User: The target is an HPr family phosphocarrier protein from unclassified Oscillospiraceae, and the binder is a nanobody. Each chain is numbered straight through from its first residue.
Target: MEMKIRLATVQDAAMFVTKMENIAGDADLKLGSRTVDAKSLIGVLQLGVGQETVLDIHSDQEGERMKDVLKAYIV
Starting nanobody: QVQLQESGGGLVQPGGSLRLSCAASGDFSSVSYVGWYRQAPGHQRELVAVKDNGAFTPYTESVKGRFTISRDNARKMVYLQMNSLKPEDTAVYYCNAVRISRRGGRYEVDDYWGQGTQVTVSS

The predicted pose of the binder on its target:
Amino acid sequence: MEMKIRLATVQDAAMFVTKMENIAGDADLKLGSRTVDAKSLIGVLQLGVGQETVLDIHSDQEGERMKDVLKAYIV
Amino acid sequence: QVQLQESGGGLVQPGGSLRLSCAASGDFSSVSYVGWYRQAPGHQRELVAVKDNGAFTPYTESVKGRFTISRDNARKMVYLQMNSLKPEDTAVYYCNAVRISRRGGRYEVDDYWGQGTQVTVSS
């Protein structure tokens, strides 16, 4: 399941990663051709704080559950 | 609790340099990430640079090669060396500190900001 998100600050990125650590399975954060592990704070910070990115939660069940959890970041 | 105070802003000509300082008070040793953000009138606050306690130092693309973030834990200082300044670097610059901690078996994230220092790049 894919959704468009924006993480404006390091705090937003850290809170996002904390929430992502609670999902089962893999999730990726993508910007253009670059892909990082959405559960890695260093990876998320390297990708680009402040950029509109695509979150790919590999489990559709987890992705559906996370829509409300991630609501503040969804653009 | 961490308190941050920026200094070193001012008026500078294009091509000039400035060094911003951020003095921290309180429990700075537990801070996981420090950073600099900037906000120009009519724009969103944007990340300029972030640094951990090691070699991790990502920069926004527009400042790479011109700006350098550094951290001195012993003096509780964060710095931003700004070289080759351009008019588009004109903004209020904010120091930021982020602490990630564990309380009651949960991760908690604490976010601290300074009041900002004005940098103006104009001929």
Structures and verdicts alike are computed: better or worse here means a predicted interface, not a measured affinity. Take a first mutant with V50->Y and P58->I in CDR2 and V98->M in CDR3. Which direction would predicted binding move?

Reply: In the starting design, V50 and V98 both rest against the target's V10, while P58 has no steady contact. The predicted move is downward, so the starting design stays the working design. Y50 reaches the target's V10, L45 and V49 and hydrogen-bonds to the backbone of L45, I58 meets G48, and M98 keeps V10. Elsewhere, though, the binder's Y33 and Y37 lose contacts with V10, and V109 loses M15. Perhaps the bulkier tyrosine disturbs its neighbours, but the substitutions came together and can't be separated.

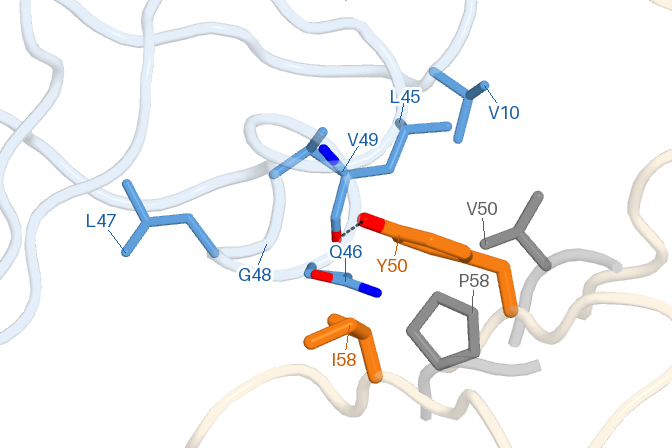
Close-up of V50->Y and P58->I, with the old side chains gray, the new ones orange, and target residues V10, L45, Q46, L47, G48 and V49 blue. Throughout, dashed lines are the polar contacts of just the one model drawn; the text goes by what most predictions agree on, which may be fewer bonds.

User: Now a single substitution in CDR3, R106->G. Would it give me a better binder than the working design?

Reply: R106 has no steady contact with the target. Yes, a better binder is predicted, and G106 carries forward. The glycine only grazes the target's T18 and E21. Since glycine is the smallest residue, a likely reason is that removing the long arginine lets the loop sit more comfortably here.

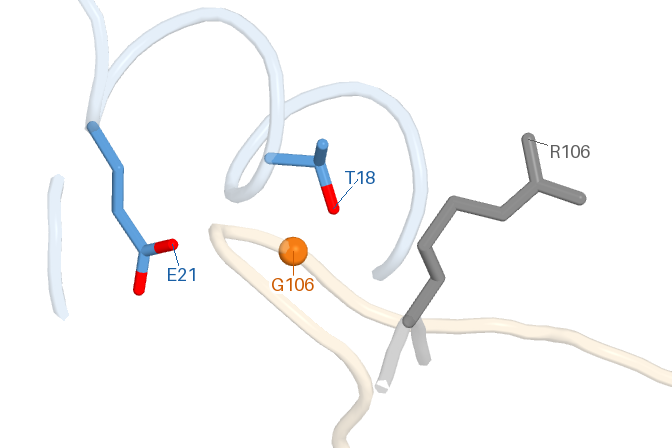
Close-up of R106->G, the old binder laid onto the new pose, with target residues T18 and E21.

User: S101->T, also in CDR3. Is that an improvement over the working design?

Reply: S101 touches nothing steadily on the target. No improvement is predicted; the mutant is on par, and S101 stays. T101 makes no steady contact either. Swapping one small hydroxyl residue for another, away from the target, would be expected to change little.

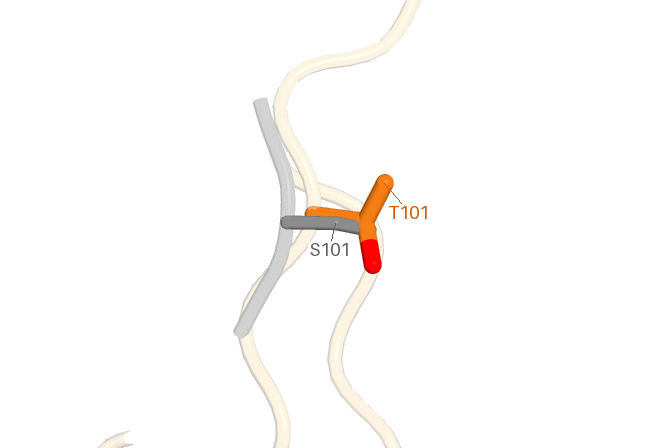
Close-up of S101->T, with no target residue near enough to be drawn.

User: What about V109->L in CDR3? How does it alter the way the binder recognises the target?

Reply: V109 nestles against the target's Q11 and M15. Recognition is predicted to worsen, so V109 stays. L109 still meets Q11 and M15 and adds A14, so the contacts don't explain the loss. The extra bulk of leucine may be a poor fit, but that is only a guess.

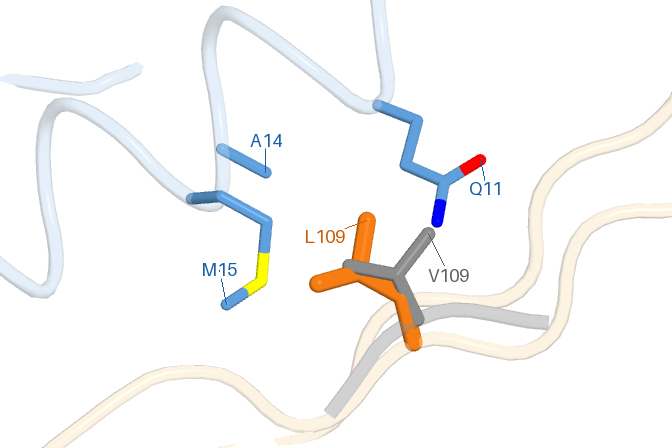
Close-up of V109->L, with target residues Q11, A14 and M15.

User: Next, a double mutant: Y33->M in CDR1 and F56->L in CDR2. Better or worse than the working design?

Reply: Y33 lies on the target's V10 and L45, and F56 covers L45 and Q46. The prediction is worse, and neither substitution is kept. M33 holds L45 but lets go of V10. L56 keeps the contacts of F56, and the binder's I100 gains L41. Both changes replace a broad aromatic ring with a narrower aliphatic chain, which may cover this greasy patch less well. Which one matters more is unknown.

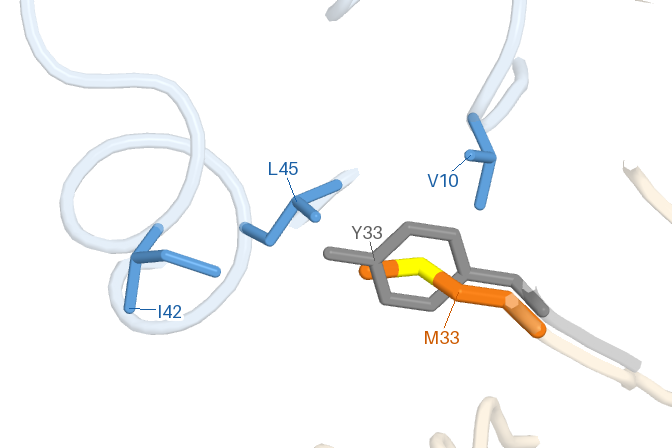
Close-up of Y33->M, with target residues V10, I42 and L45.

User: Suppose the working design acquires V98->M and D111->L, both in CDR3. Which way does predicted binding go?

Reply: V98 sits against the target's V10, and D111 against its Q11. Downward, and by a large margin, according to the prediction. The working design is unchanged. The model can't place this mutant reliably on the target, so there are no new contacts to read and no way to divide the blame.

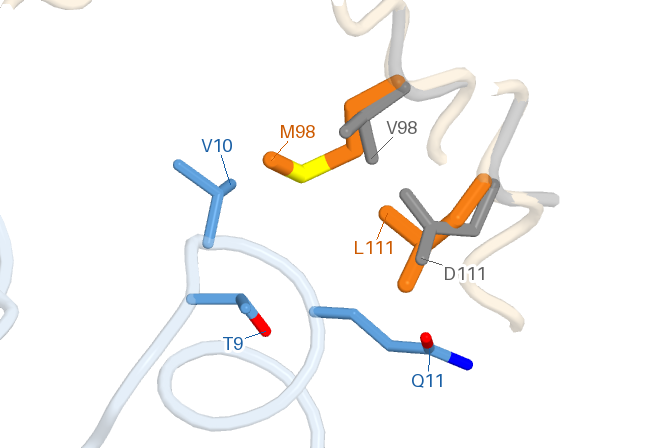
Close-up of V98->M and D111->L, the variant laid onto the earlier design's pose, with target residues T9, V10 and Q11.

User: Try D111 again, this time D111->A, together with P58->I in CDR2. Would that be a better binder?

Reply: P58 only brushes the target's L45, and D111 lies against Q11. Yes, a better binder is predicted, and both substitutions carry forward. I58 lightly touches L45 and Q46, while A111 still meets Q11. One plausible reason is that the aspartate's charge has no partner here, so a small neutral residue costs nothing. The pair came together, so the credit is shared.

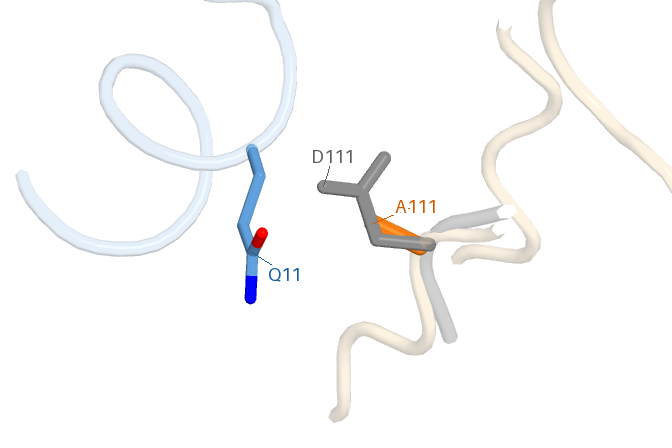
Close-up of D111->A, with target residue Q11.

User: F56->Y in CDR2 with G105->F in CDR3: an improvement over the working design?

Reply: F56 covers the target's L45 and Q46, and G105 skims T18, E21 and N22. No, the prediction is a step backward, and both originals stay. Y56 now only grazes L45 and Q46, and F105 only E21, although the backbone of the binder's G106 gains a hydrogen bond to E21. Tyrosine's added hydroxyl may suit the greasy patch less well than plain phenylalanine, but G105->F could equally be at fault.

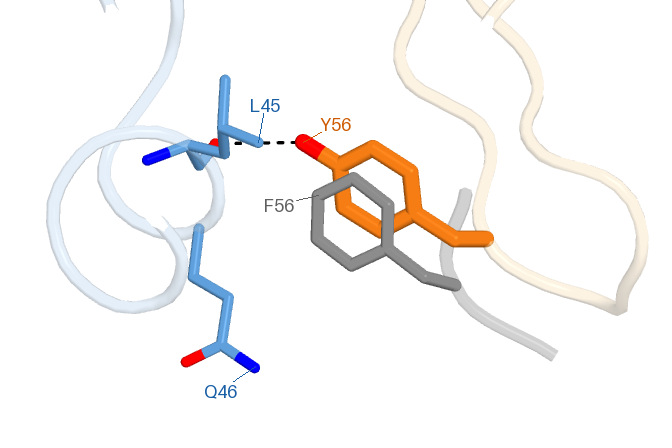
Close-up of F56->Y, with target residues L45 and Q46.

User: Three in CDR3: G105->R, G106->P and A111->D, the last undoing an earlier change. How does recognition shift?

Reply: G105 skims the target's T18, E21 and N22, G106 skims T18 and E21, and A111 rests on Q11. Recognition is predicted to worsen, so none is adopted. R105 grazes E21, P106 grazes T18, and D111 still meets Q11. The binder's Y107 loses V17, L41 and its backbone hydrogen bond to T18. Rigid proline may hold the loop in a less suitable shape, though the trio can't be untangled.

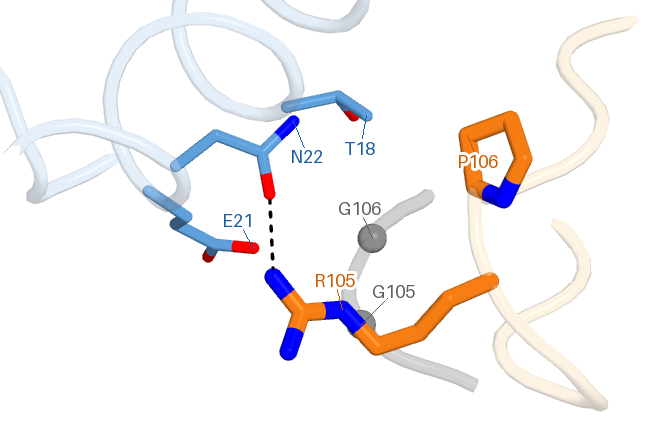
Close-up of G105->R and G106->P, with target residues T18, E21 and N22.

User: T57->V in CDR2, on its own. Better or worse?

Reply: T57 has no steady contact with the target. Neither; predicted binding looks about equal, and T57 stays. V57 makes no steady contact either. The two side chains are similar in size, so a change away from the target has little to act on.

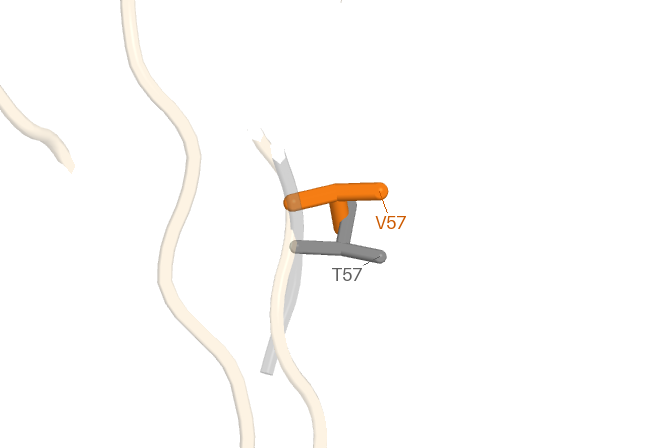
Close-up of T57->V, with no target residue near enough to be drawn.

User: Y33->N in CDR1 plus G106->L in CDR3. Which direction?

Reply: Y33 rests on the target's V10 and L45, and G106 skims T18 and E21. Sharply downward, in the prediction, and the working design stands. N33 keeps V10 but loses L45, and L106 has no steady contact. Small, polar asparagine is a likely poor match for a greasy surface, but leucine at 106 may share the blame.

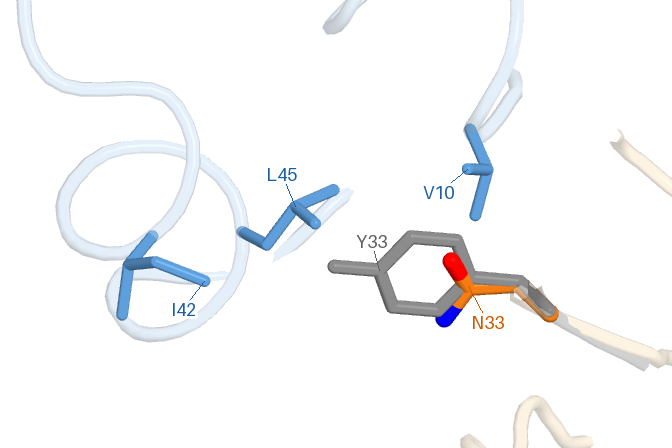
Close-up of Y33->N, with target residues V10, I42 and L45.

User: F56->M in CDR2 and Y107->A in CDR3. Does the pair make a better binder?

Reply: F56 covers the target's L45 and Q46. Y107 leans on V17 and L41, and its backbone hydrogen-bonds to T18. No, an equivalent binder is predicted, so neither is kept. M56 loses steady contact and A107 touches only T18. In exchange, the binder's Y33 reaches L41, and I58 settles on L45 and Q46. Those gains may offset the losses.

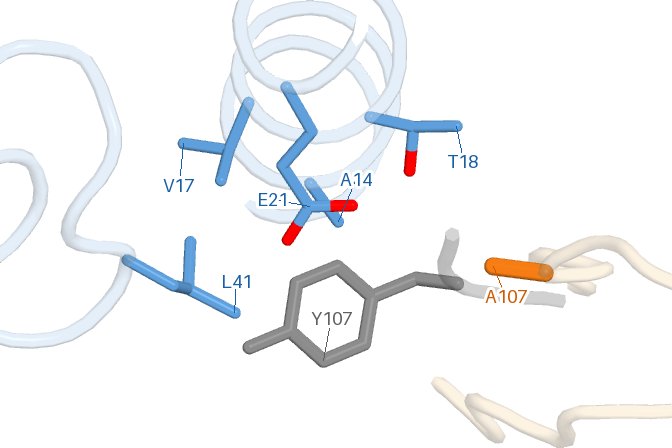
Close-up of Y107->A, with target residues A14, V17, T18, E21 and L41.

User: V98->Y, G106->E and Y107->L, all in CDR3. Is this an improvement?

Reply: V98 sits on the target's V10, G106 skims T18 and E21, and Y107 leans on V17 and L41 with its backbone hydrogen bond to T18. No, the prediction is a big step backward, and nothing carries forward. Y98 touches V10 and Q11, E106 only grazes T18, and L107 meets A14 and V17. The binder's F56 gains I42 and I58 gains L45, but A111 loses Q11 and W113 loses T9. Placing a glutamate near the target's E21 sets like charges close together, one possible cause among three changes.

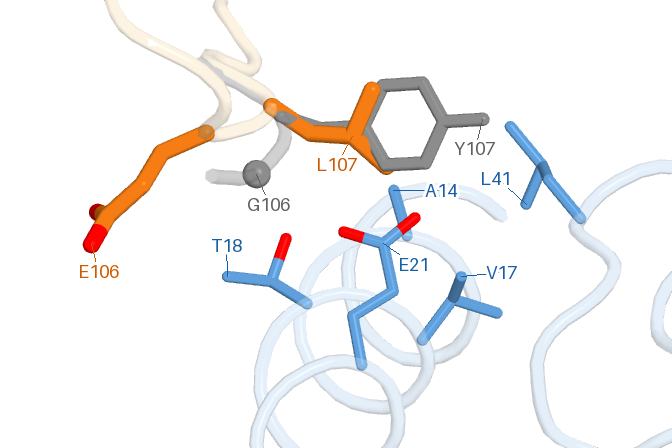
Close-up of Y107->L and G106->E, with target residues A14, V17, T18, E21 and L41.

User: I100->L, G105->R and D110->Y, again in CDR3. How does recognition change?

Reply: I100 lightly touches the target's V10, A14 and L41, G105 skims T18, E21 and N22, and D110 has no steady contact. Recognition is predicted to improve, and all three carry forward. L100 settles on A14, R105 lies against E21, and Y110 still touches nothing steadily. The binder's V98 gains Q11, while R102 loses its salt bridge with E21 and Y107 loses V17. Positive arginine beside negative E21 is a reasonable part of the explanation, but the three aren't separated.

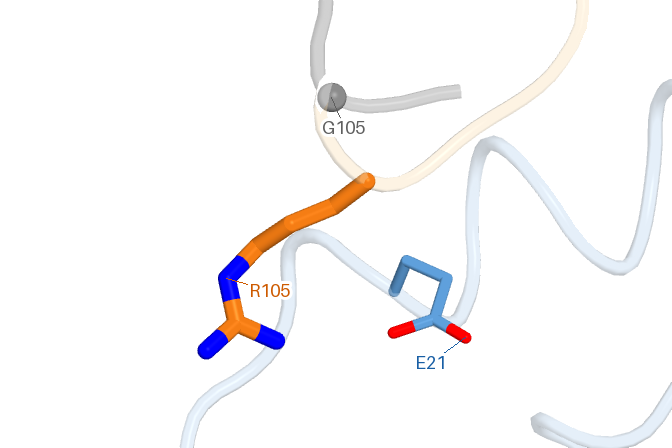
Close-up of G105->R, with target residue E21.

User: Y33->N in CDR1, F56->L in CDR2 and Y107->I in CDR3. Better or worse than the working design?

Reply: Y33 rests on the target's V10 and L45, F56 covers L45 and Q46, and Y107 touches L41 while its backbone hydrogen-bonds to T18. Much worse, by prediction, and all three originals stay. The model finds no reliable placement for this mutant, so its contacts can't be read. Losing several aromatic rings at once is a likely problem, but no single substitution can be blamed.

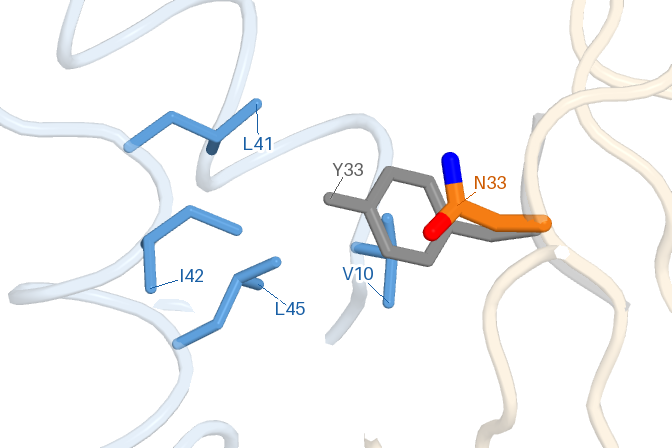
Close-up of Y33->N, the variant laid onto the earlier design's pose, with target residues V10, L41, I42 and L45.

User: F56->Q alone, in CDR2. Which way does predicted binding move?

Reply: F56 covers the target's L45 and Q46. Downward, in the prediction, so F56 stays. Q56 barely reaches Q46. Other parts of the binder gain: I58 meets L45, R102 forms a salt bridge with E21, and the backbone of G106 hydrogen-bonds to E21. These don't appear to make up for replacing a greasy ring with a polar amide.

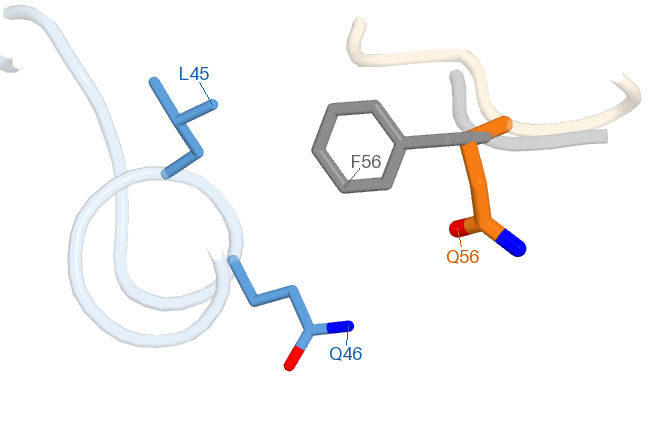
Close-up of F56->Q, with target residues L45 and Q46.

User: Y33->F in CDR1 with G104->R in CDR3. Would that be a better binder?

Reply: Y33 rests on the target's V10 and L45, and G104 has no steady contact. Yes, a better binder is predicted, and both carry forward. F33 keeps V10 and L45, and R104 grazes E21. The binder's F56 gains I42, R102 forms a salt bridge with E21 and R105 reaches N22, while V98 loses Q11. Phenylalanine keeps the ring without the polar hydroxyl, and another arginine adds positive charge near E21. Either or both could help.

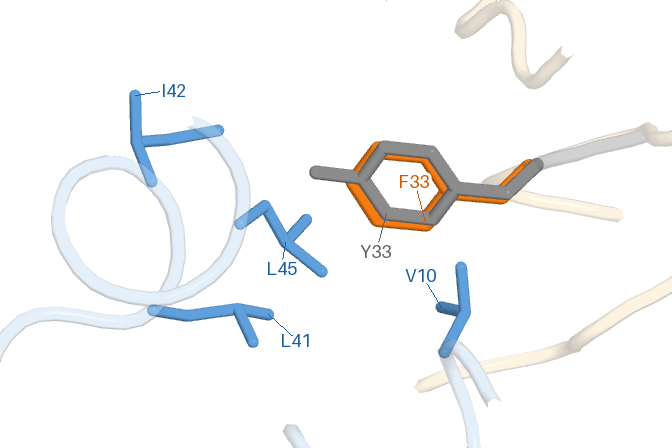
Close-up of Y33->F, with target residues V10, L41, I42 and L45.

User: Where does the working design end up?

Reply: This mutant is the overall best, predicted to be far better than the starting design. It carries Y33->F, P58->I, I100->L, G104->R, G105->R, R106->G, D110->Y and D111->A.
Final nanobody: QVQLQESGGGLVQPGGSLRLSCAASGDFSSVSFVGWYRQAPGHQRELVAVKDNGAFTIYTESVKGRFTISRDNARKMVYLQMNSLKPEDTAVYYCNAVRLSRRRRGYEVYAYWGQGTQVTVSS

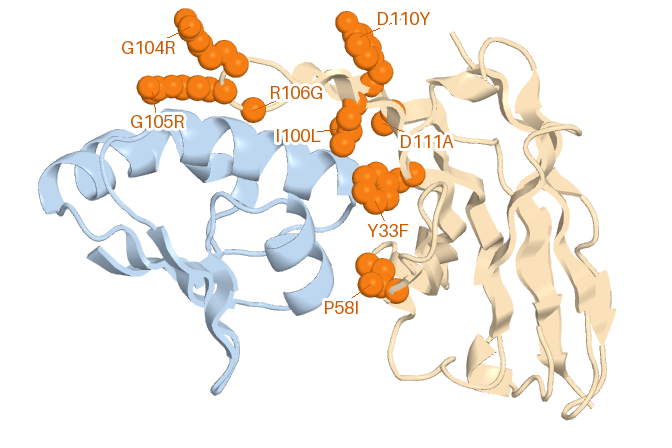
The whole final complex, target pale blue and binder pale orange, with the side chains that differ from the start as orange spheres.

User: So what does this target want from a binder?

Reply: The predictions favor a greasy, aromatic centre. Position 33 faces the target's V10 and L45 and does best with an aromatic ring; the mutants carrying methionine or asparagine there all fare worse, though always with other changes. Position 56 faces I42, L45 and Q46 and favors phenylalanine. Glutamine alone hurts, while methionine came out level alongside Y107->A, so it may be tolerated.

Keep valine at 109, against Q11, A14 and M15, since leucine alone is worse. Valine also looks the safer choice at 50 and 98, near V10, though those positions were only changed in company.

Around E21, favor positive charge: R102, R104 and R105 are all in the final design. The support is tentative, because G105->R also appears in a losing mutant. Keep 106 as glycine. Removing its arginine helps by itself, and proline, leucine and glutamate there all appear in losing combinations.

At 111, beside Q11, small and neutral alanine looks preferable to aspartate or leucine, again with shared credit. Y107 contributes L41 and a backbone hydrogen bond to T18, but how much its side chain matters is unsettled. Framework residues Y37, Q44, L47 and W113 hold T9, V10, R6 and V49; none was varied, so leaving them alone is the cautious choice. Gentle swaps at 57 and 101, away from the target, are predicted to gain nothing.